Engineer: The target is a bacterial uracil DNA glycosylase superfamily protein: MKTIEEKENELFTLWESEFEKNGDSGFCRDGLIFNGALYNEDQNRHSGNQEEIWSKAKRKIVFFMKEANDNEGEDYREWWLYARTGKMFFRMIYSWLNGLTIVGPDSRIPSMIAELDKSIPLCIVNAKKKSGGSFANYNEIYDHVNRYKDFLRQQLDIYSPNIIVCGGSRKMADIAKALYGDVIDFVKMEGSNWIWYSVEKKLILIDSYHPSAPGITNEEKYDTLIEHFQKFLRLNKFDL

The starting nanobody, numbered sequentially along its chain, is: EVQLVESGGGLVQAGGSLRLSCVASGIPISLLPVAWYRQPPGNERDWVATILAKNTFYADSVKGRFTVSRDNAKNTLYLQMNSLEPEDTATYYCWDALFHIWGQGTLVTVSS

The predicted pose of the binder on its target:
Amino acid sequence: MKTIEEKENELFTLWESEFEKNGDSGFCRDGLIFNGALYNEDQNRHSGNQEEIWSKAKRKIVFFMKEANDNEGEDYREWWLYARTGKMFFRMIYSWLNGLTIVGPDSRIPSMIAELDKSIPLCIVNAKKKSGGSFANYNEIYDHVNRYKDFLRQQLDIYSPNIIVCGGSRKMADIAKALYGDVIDFVKMEGSNWIWYSVEKKLILIDSYHPSAPGITNEEKYDTLIEHFQKFLRLNKFDL
Amino acid sequence: EVQLVESGGGLVQAGGSLRLSCVASGIPISLLPVAWYRQPPGNERDWVATILAKNTFYADSVKGRFTVSRDNAKNTLYLQMNSLEPEDTATYYCWDALFHIWGQGTLVTVSS
């Protein structure tokens, strides 16, 4: 049986070839982060257990973002080896990941933990595989998504997610809905502008802030997302 | 596979102390986000405490009285319960937040 990494690499090889045919360059690979170096400092990234944990995890959480910033040709599954990050983007991602993993329907909302936990798998997928600047051009993002829609959907299918956190305003949630439009009629959660779900596919989309969104504190970004997710848990639509 | 087994429950007088254990197998306890829950007789499960890496969180009703800790060498999570009250009477469960595995529970009875 092929590993997640093998499936990703096969898909990316085909996608990179299509990039070249279309005159695109600077393909950035992403997806399930290799935790070998993080998990065991004496081992290479491939000695990690991120795939074993992912396969058994009750909440398979994918962070769906617009694009990589500044780093053409990078493999973001290896970011631990290359990135030293105190950036708001990654600290916010870790906070949401930790909260979404541990919150229960009956628990108190956990305090923000802006640290990567070695035991919790991290999966980040950019809609546009070519890096952009610090300010998003959504026309360019939509063009890339439309051009590579089938590849992007195939990537998401590799992970079989339960939760897709769409970070970047309503536009990212709309893209995610469109990617599944042939198989899912998402239902909007009553009393929420944040959550759409499918009981059949056991999947929710969370329409969240961009991790680096200005004009709102990290605490507000964290609390709001976790509060809406906990509300969904209390509805008990499916085992999550 | 991952399993959690609680122990250490029993009968204790109000004001007393008790330490519960949760032994993990199948994965190092240091790699699990783990919580304690309790189910009072005839009621639903209530969250008690969570440990995630080095961070701990407590329900208001137990804060200052209960302490969660880990012993990685024994692959064990502990719940130290002090100043016990009759309202703390419940079956206590450990729960793994990643795989959603529950232990079988250990009964704590606090008498007046």

Analyst: All structures and outcomes here are computed predictions, with no affinity measurements behind them.

Engineer: The first trial is T50D/L52K/A53T, in CDR2. How does it fare?

Analyst: It ranks far worse, so the starting design remains the incumbent. L52 lay against target N98, I102, I113 and D117, T50 grazed I102, and A53's backbone hydrogen-bonded to D117. The mutant cannot be placed reliably. Two new charges beside the target's isoleucines may be costly, though the mutations cannot be separated.

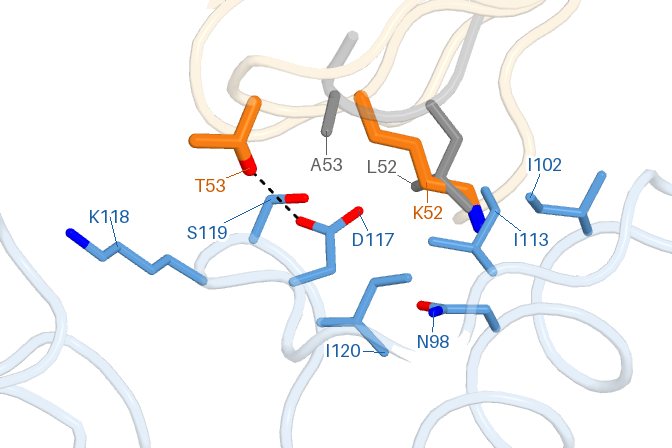
L52K and A53T near target N98, I102, I113 and D117, with old side chains gray, new ones orange and target residues blue. These views use one predicted model apiece and draw its polar contacts as dashes; the text counts only contacts that most of the models share.

Engineer: What about N55Q in CDR2 with F99Y in CDR3?

Analyst: The predicted effect is strongly negative, and both are dropped. N55 touched target I113, while F99 rested against target I53, K56 and A57. An extra methylene and a hydroxyl are modest additions, yet no dependable pose emerges to show what they disturb.

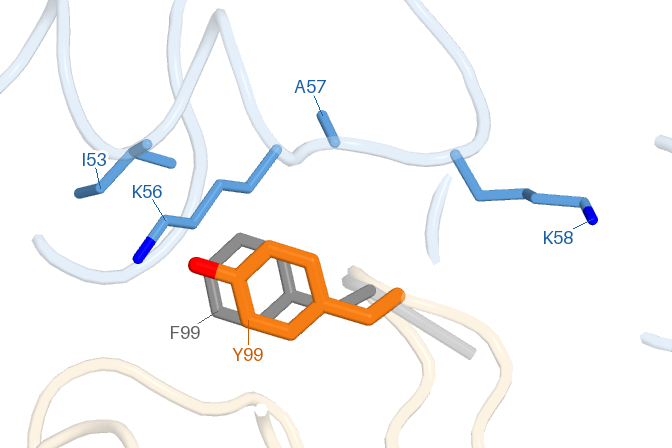
F99Y beside target I53, K56, A57 and K58.

Engineer: And L31F in CDR1 with F57W in CDR2?

Analyst: The ranking is about level, so the incumbent stays. F31 keeps the backbone hydrogen bond to target S119 but loses leucine's packing there. W57 retains phenylalanine's contacts with target S111 and I113 and also reaches I102 and P110. The larger ring seems to fit, but the pair brings no net gain.

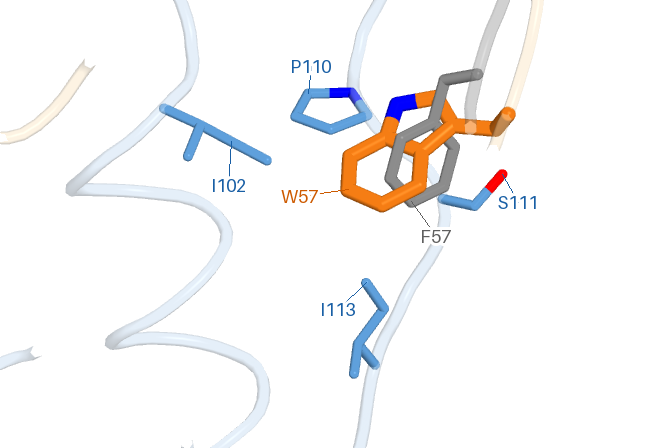
F57W among target I102, P110, S111 and I113.

Engineer: What does H100G do alone, in CDR3?

Analyst: It ranks far worse and is not kept. H100 leaned on target K58, and with glycine the complex has no trustworthy model. In this design, the loop may need that contact or the backbone restraint that glycine removes.

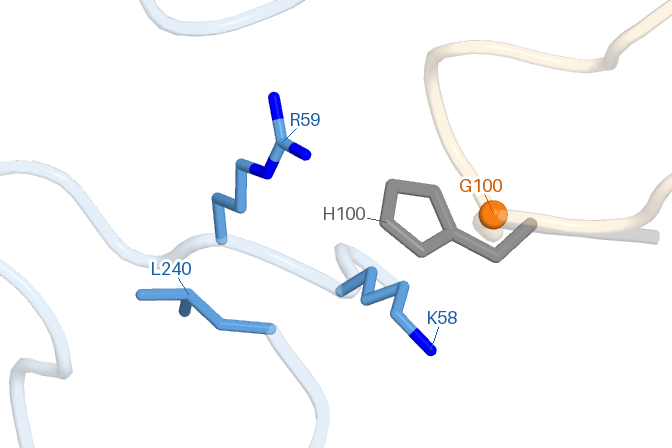
H100G near target K58, R59 and L240.

Engineer: Next is L31N/L32S/W95F, across CDR1 and CDR3.

Analyst: The predicted effect is positive, making this the new incumbent. N31 keeps the backbone hydrogen bond to target S119 without leucine's packing, and S32 only brushes S119, as L32 did. W95 grazed target I102, while F95 has no consistent partner. These contacts do not explain the gain, although polar residues may suit CDR1 positions that bury little.

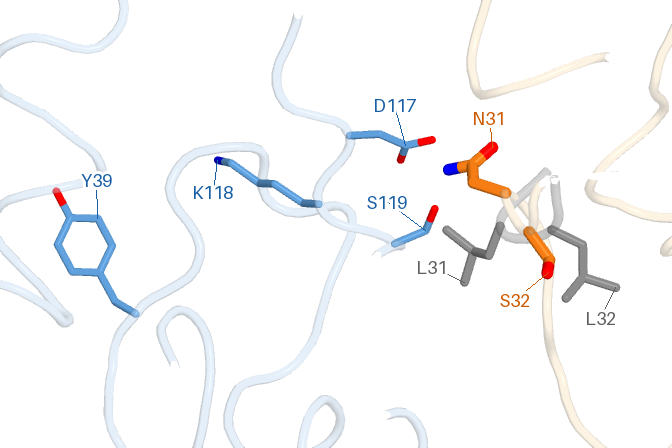
L31N and L32S near target Y39, D117, K118 and S119.

Engineer: How about I27L in CDR1 with L52Q/F57L in CDR2?

Analyst: That ranks far worse and is discarded. Position 27 has no lasting target contact either way. Q52 hydrogen-bonds to target N98 and D117 and still meets I113, but loses leucine's contact with I102. L57 only skims target P110, S111 and I113, where phenylalanine sat against the last two. The new hydrogen bonds probably fail to repay the lost nonpolar packing.

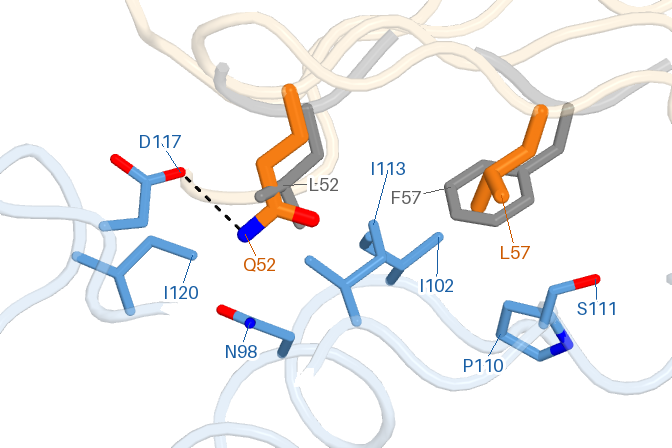
L52Q and F57L with target N98, I102, P110, S111, I113 and D117.

Engineer: What comes of A35V in CDR1 with A97G in CDR3?

Analyst: The predicted effect is neutral, and neither is adopted. V35 reaches target I102, which A35 did not, while G97 loosens alanine's hold on that residue. The pose shifts: framework Y37 hydrogen-bonds to I102's backbone and meets target S107, W47 moves from target S107 and R108 to P110, and binder P33 leaves I102. The gains and losses may cancel.

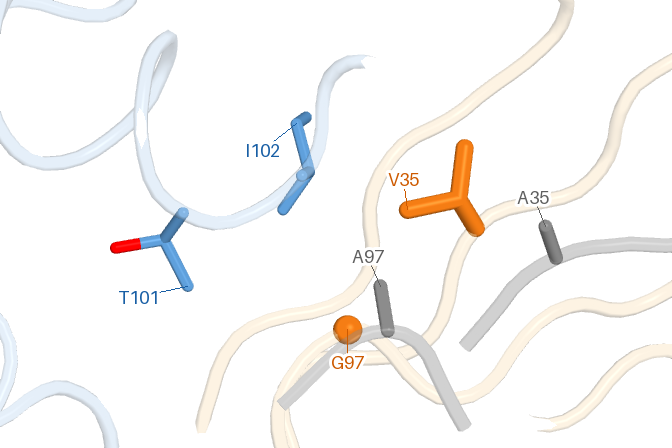
A97G and A35V beside target T101 and I102.

Engineer: And A35V paired with K54R, in CDR2?

Analyst: This pair ranks better and becomes the incumbent. V35 again meets target I102, now with A97 retained. K54 had no stable contact in the previous incumbent, whereas R54 lies against target Y39, hydrogen-bonds to L116's backbone and uses its own backbone to bond with D117.

The pose shifts here too. Binder P33 moves from target I102 to S119, and framework Y37 and R45 meet target S107 as W47 leaves S107 and R108. Valine's nonpolar bulk and arginine's reach could both contribute, but neither is tested alone.

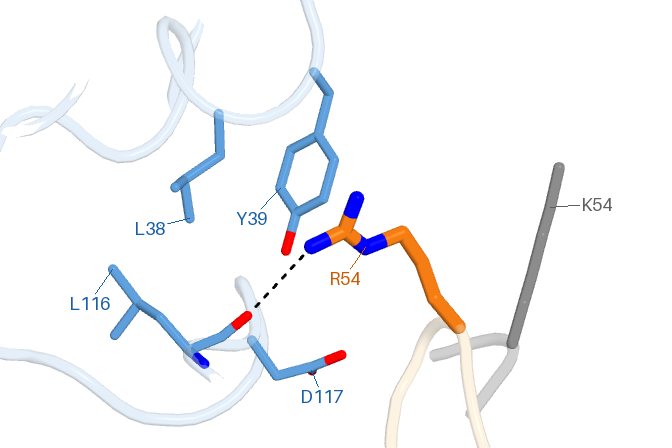
K54R near target L38, Y39, L116 and D117, with the old binder laid onto the new pose.

Engineer: What does H100G do on this incumbent?

Analyst: Here the predicted effect is positive, and it is carried forward. H100 was touching target K58 and R59 and hydrogen-bonding to T101's backbone, while glycine merely brushes K58. In exchange, binder F95 gains contact with target I102, and A97 with T101. Removing the side chain may let CDR3 settle closer in the shifted pose. The same mutation ranked far worse on the starting design, so its effect depends on the rest of the binder.

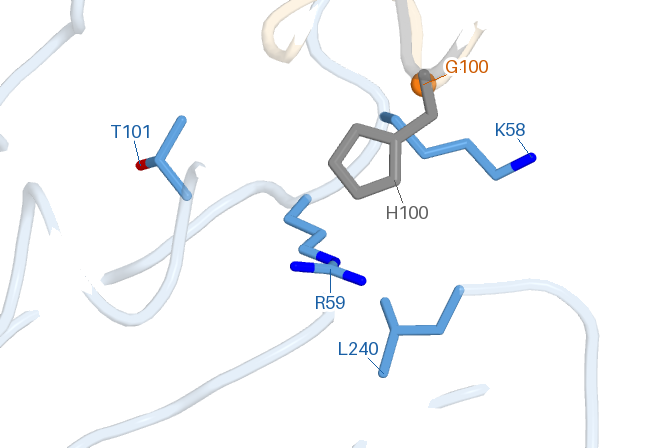
H100G with target K58, R59, T101 and L240.

Engineer: Then A97L/F99I, both in CDR3?

Analyst: It ranks far worse, leaving the incumbent in place. A97 sat against target T101 and I102, and F99 against K56. The mutant has no credible placement. Leucine may be too big for alanine's space, but this pair alone cannot establish that.

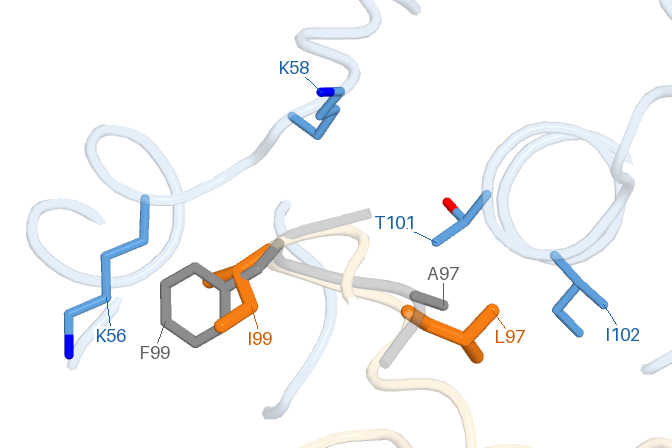
A97L and F99I near target K56, K58, T101 and I102.

Engineer: What about T50W in CDR2 with A97P/L98R in CDR3?

Analyst: The predicted effect is strongly negative, so none is retained. T50 touched target I113, and W50 adds I102, P110 and S111. P97 keeps alanine's partners. R98 preserves the backbone pairing with target K58 but trades leucine's I53 and A57 for S119 and I120.

The pose moves, binder V35 and Y37 lose their links to target I102, and framework E44 approaches the similarly charged target D106. The added bulk plausibly displaces the binder from a better seat.

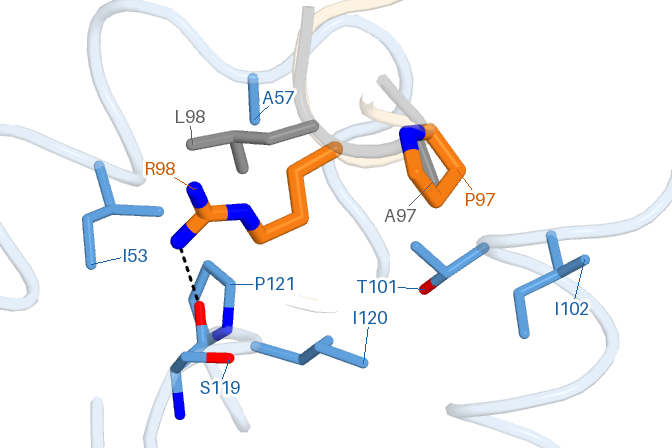
L98R and A97P with target I53, A57, T101, I102, S119 and I120.

Engineer: How does L52R/F57L/L98I do, across CDR2 and CDR3?

Analyst: It falls far below the incumbent and is set aside. L52 contacted target D117, F57 covered I113 and E115, and L98 fitted against I53 and A57. The mutant's pose is too uncertain to read. Arginine might seem suited to D117, but three packing residues change at once, so the cause is unresolved.

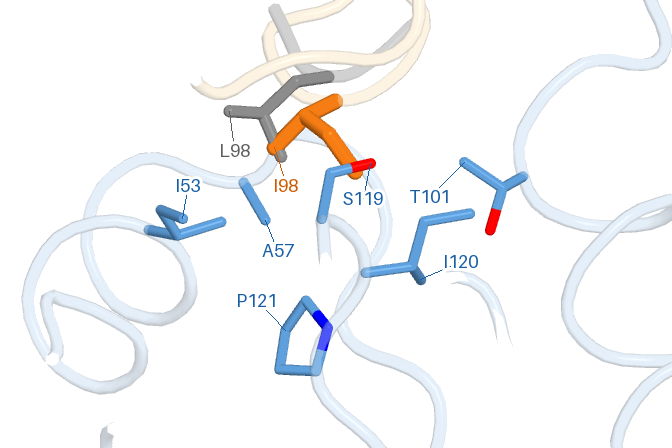
L98I near target I53, A57, T101 and I120.

Engineer: And R54L in CDR2 with L98D in CDR3?

Analyst: That also ranks far worse and is dropped. In the incumbent, R54 has its backbone bond to target D117 but sits near the positive K118. Leucine would remove that repulsion, yet no reliable complex is predicted. Aspartate at 98 would put a charge against nonpolar target I53 and A57, a plausible liability.

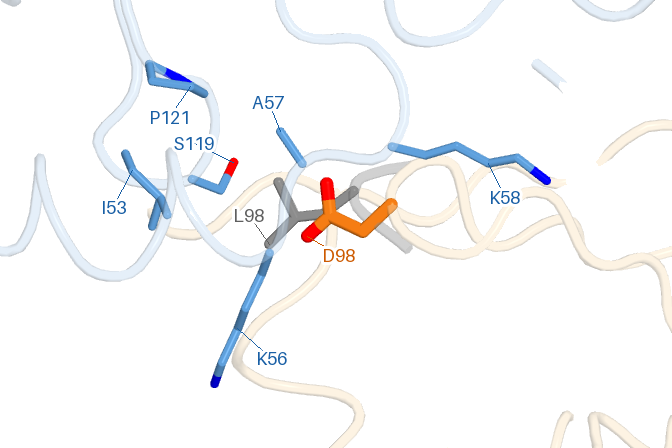
L98D beside target I53, K56, A57 and K58.

Engineer: What happens with R54K/L98W?

Analyst: The predicted effect is strongly negative, and the incumbent holds. K54 keeps the D117 backbone bond and rests against target K118. W98 keeps target I53 and the K58 backbone pairing, but swaps A57 for K56. Binder L52 and A53 gain contacts at target I120 and S119, while P33 loses S119 and N55 loses its hydrogen bond to target E115. The bulky ring may unsettle the fit, though the lysine could share responsibility.

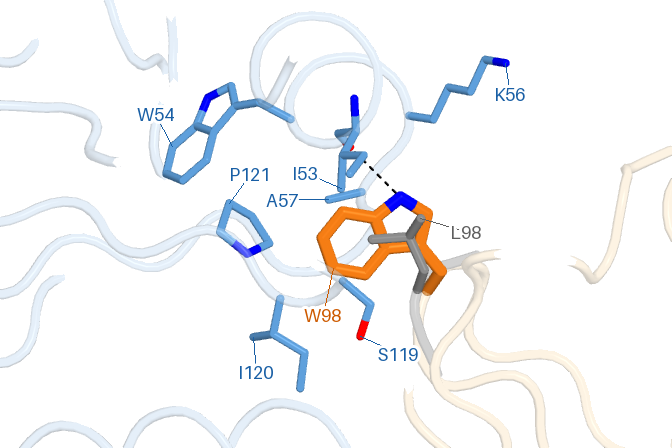
L98W near target I53, K56, A57 and S119.

Engineer: What about N55S/L98I/F99G?

Analyst: It ranks far worse and is not taken up. S55 maintains the hydrogen bond to target E115, and I98 keeps leucine's contacts while adding K56. G99 only grazes target K56 and K58, where phenylalanine pressed on K56, and binder A97 loses target T101. Consecutive glycines at 99 and 100 may leave CDR3 too loose, and isoleucine's branching could also matter.

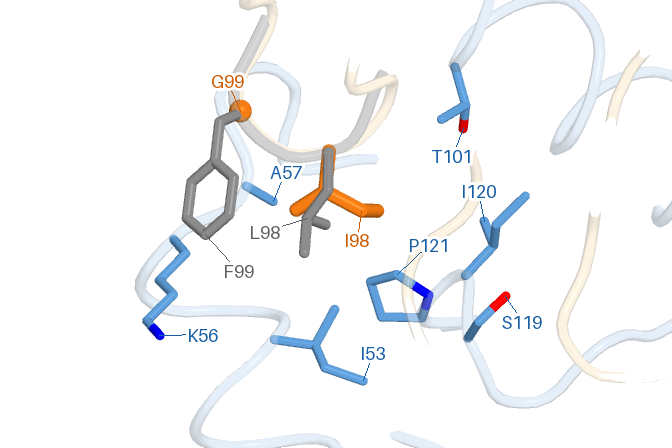
L98I and F99G with target I53, K56, A57 and T101.

Engineer: And P28D in CDR1 with F99I in CDR3?

Analyst: This ranks better and takes over as incumbent. Neither residue at 28 makes a sustained target contact, and I99 lies against target K56 as phenylalanine did, so the contacts leave the gain unexplained. Isoleucine is evidently tolerated here, which points toward A97L as the problem in the earlier A97L/F99I pair.

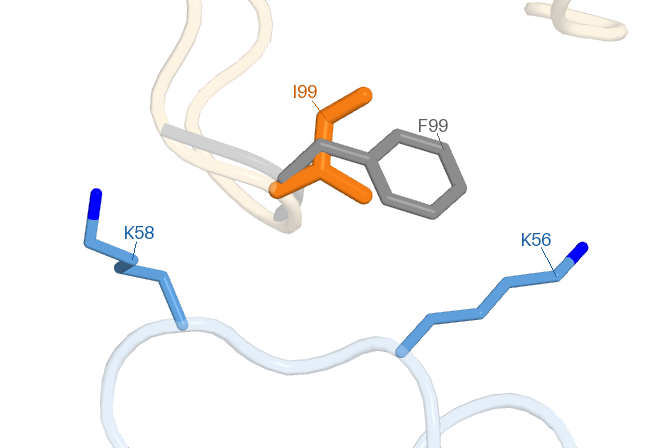
F99I beside target K56 and K58.

Engineer: Which design is best overall?

Analyst: The one carrying P28D/L31N/L32S/A35V/K54R/W95F/F99I/H100G. It ranks far better than the start, and its interface is predicted with confidence: EVQLVESGGGLVQAGGSLRLSCVASGIDISNSPVVWYRQPPGNERDWVATILARNTFYADSVKGRFTVSRDNAKNTLYLQMNSLEPEDTATYYCFDALIGIWGQGTLVTVSS

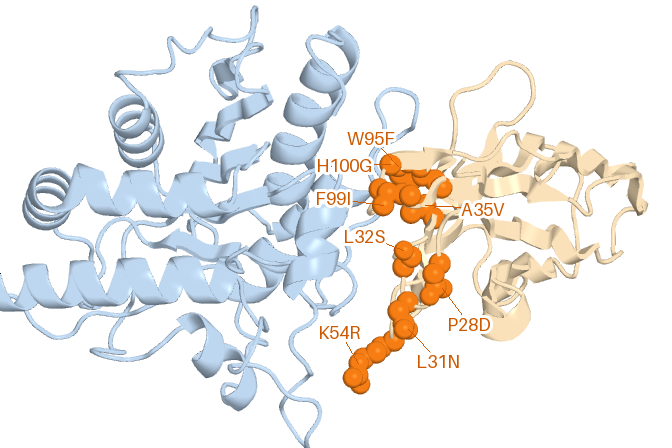
The whole final complex, with the target pale blue, the binder pale orange and side chains that differ from the start as orange spheres.

Engineer: What does this target want from a binder?

Analyst: The predictions favor compact nonpolar packing around target I102, supplied by binder V35, F95 and A97, with Y37 hydrogen-bonding to its backbone. In CDR3, they favor leucine at 98, against target I53, K56 and A57 and pairing backbones with K58, followed by a hydrophobic residue at 99 against K56. Glycine at 100 helps only in the later background.

In CDR2, they favor keeping T50 and an aromatic 57 on target I113, L52 against D117, backbone bonds from 53 and 54 to D117, and a short polar side chain at 55 for E115. Binder P33 covers target S119 and I120. The framework also takes part, with R45 pairing backbones with target R108, D46 forming a salt bridge to it, and W47 resting on P110 and S111.

They argue against polar or charged replacements at 52, extra bulk at 97, glycine at 99 and replacing L98, although each of those was tried only alongside other mutations.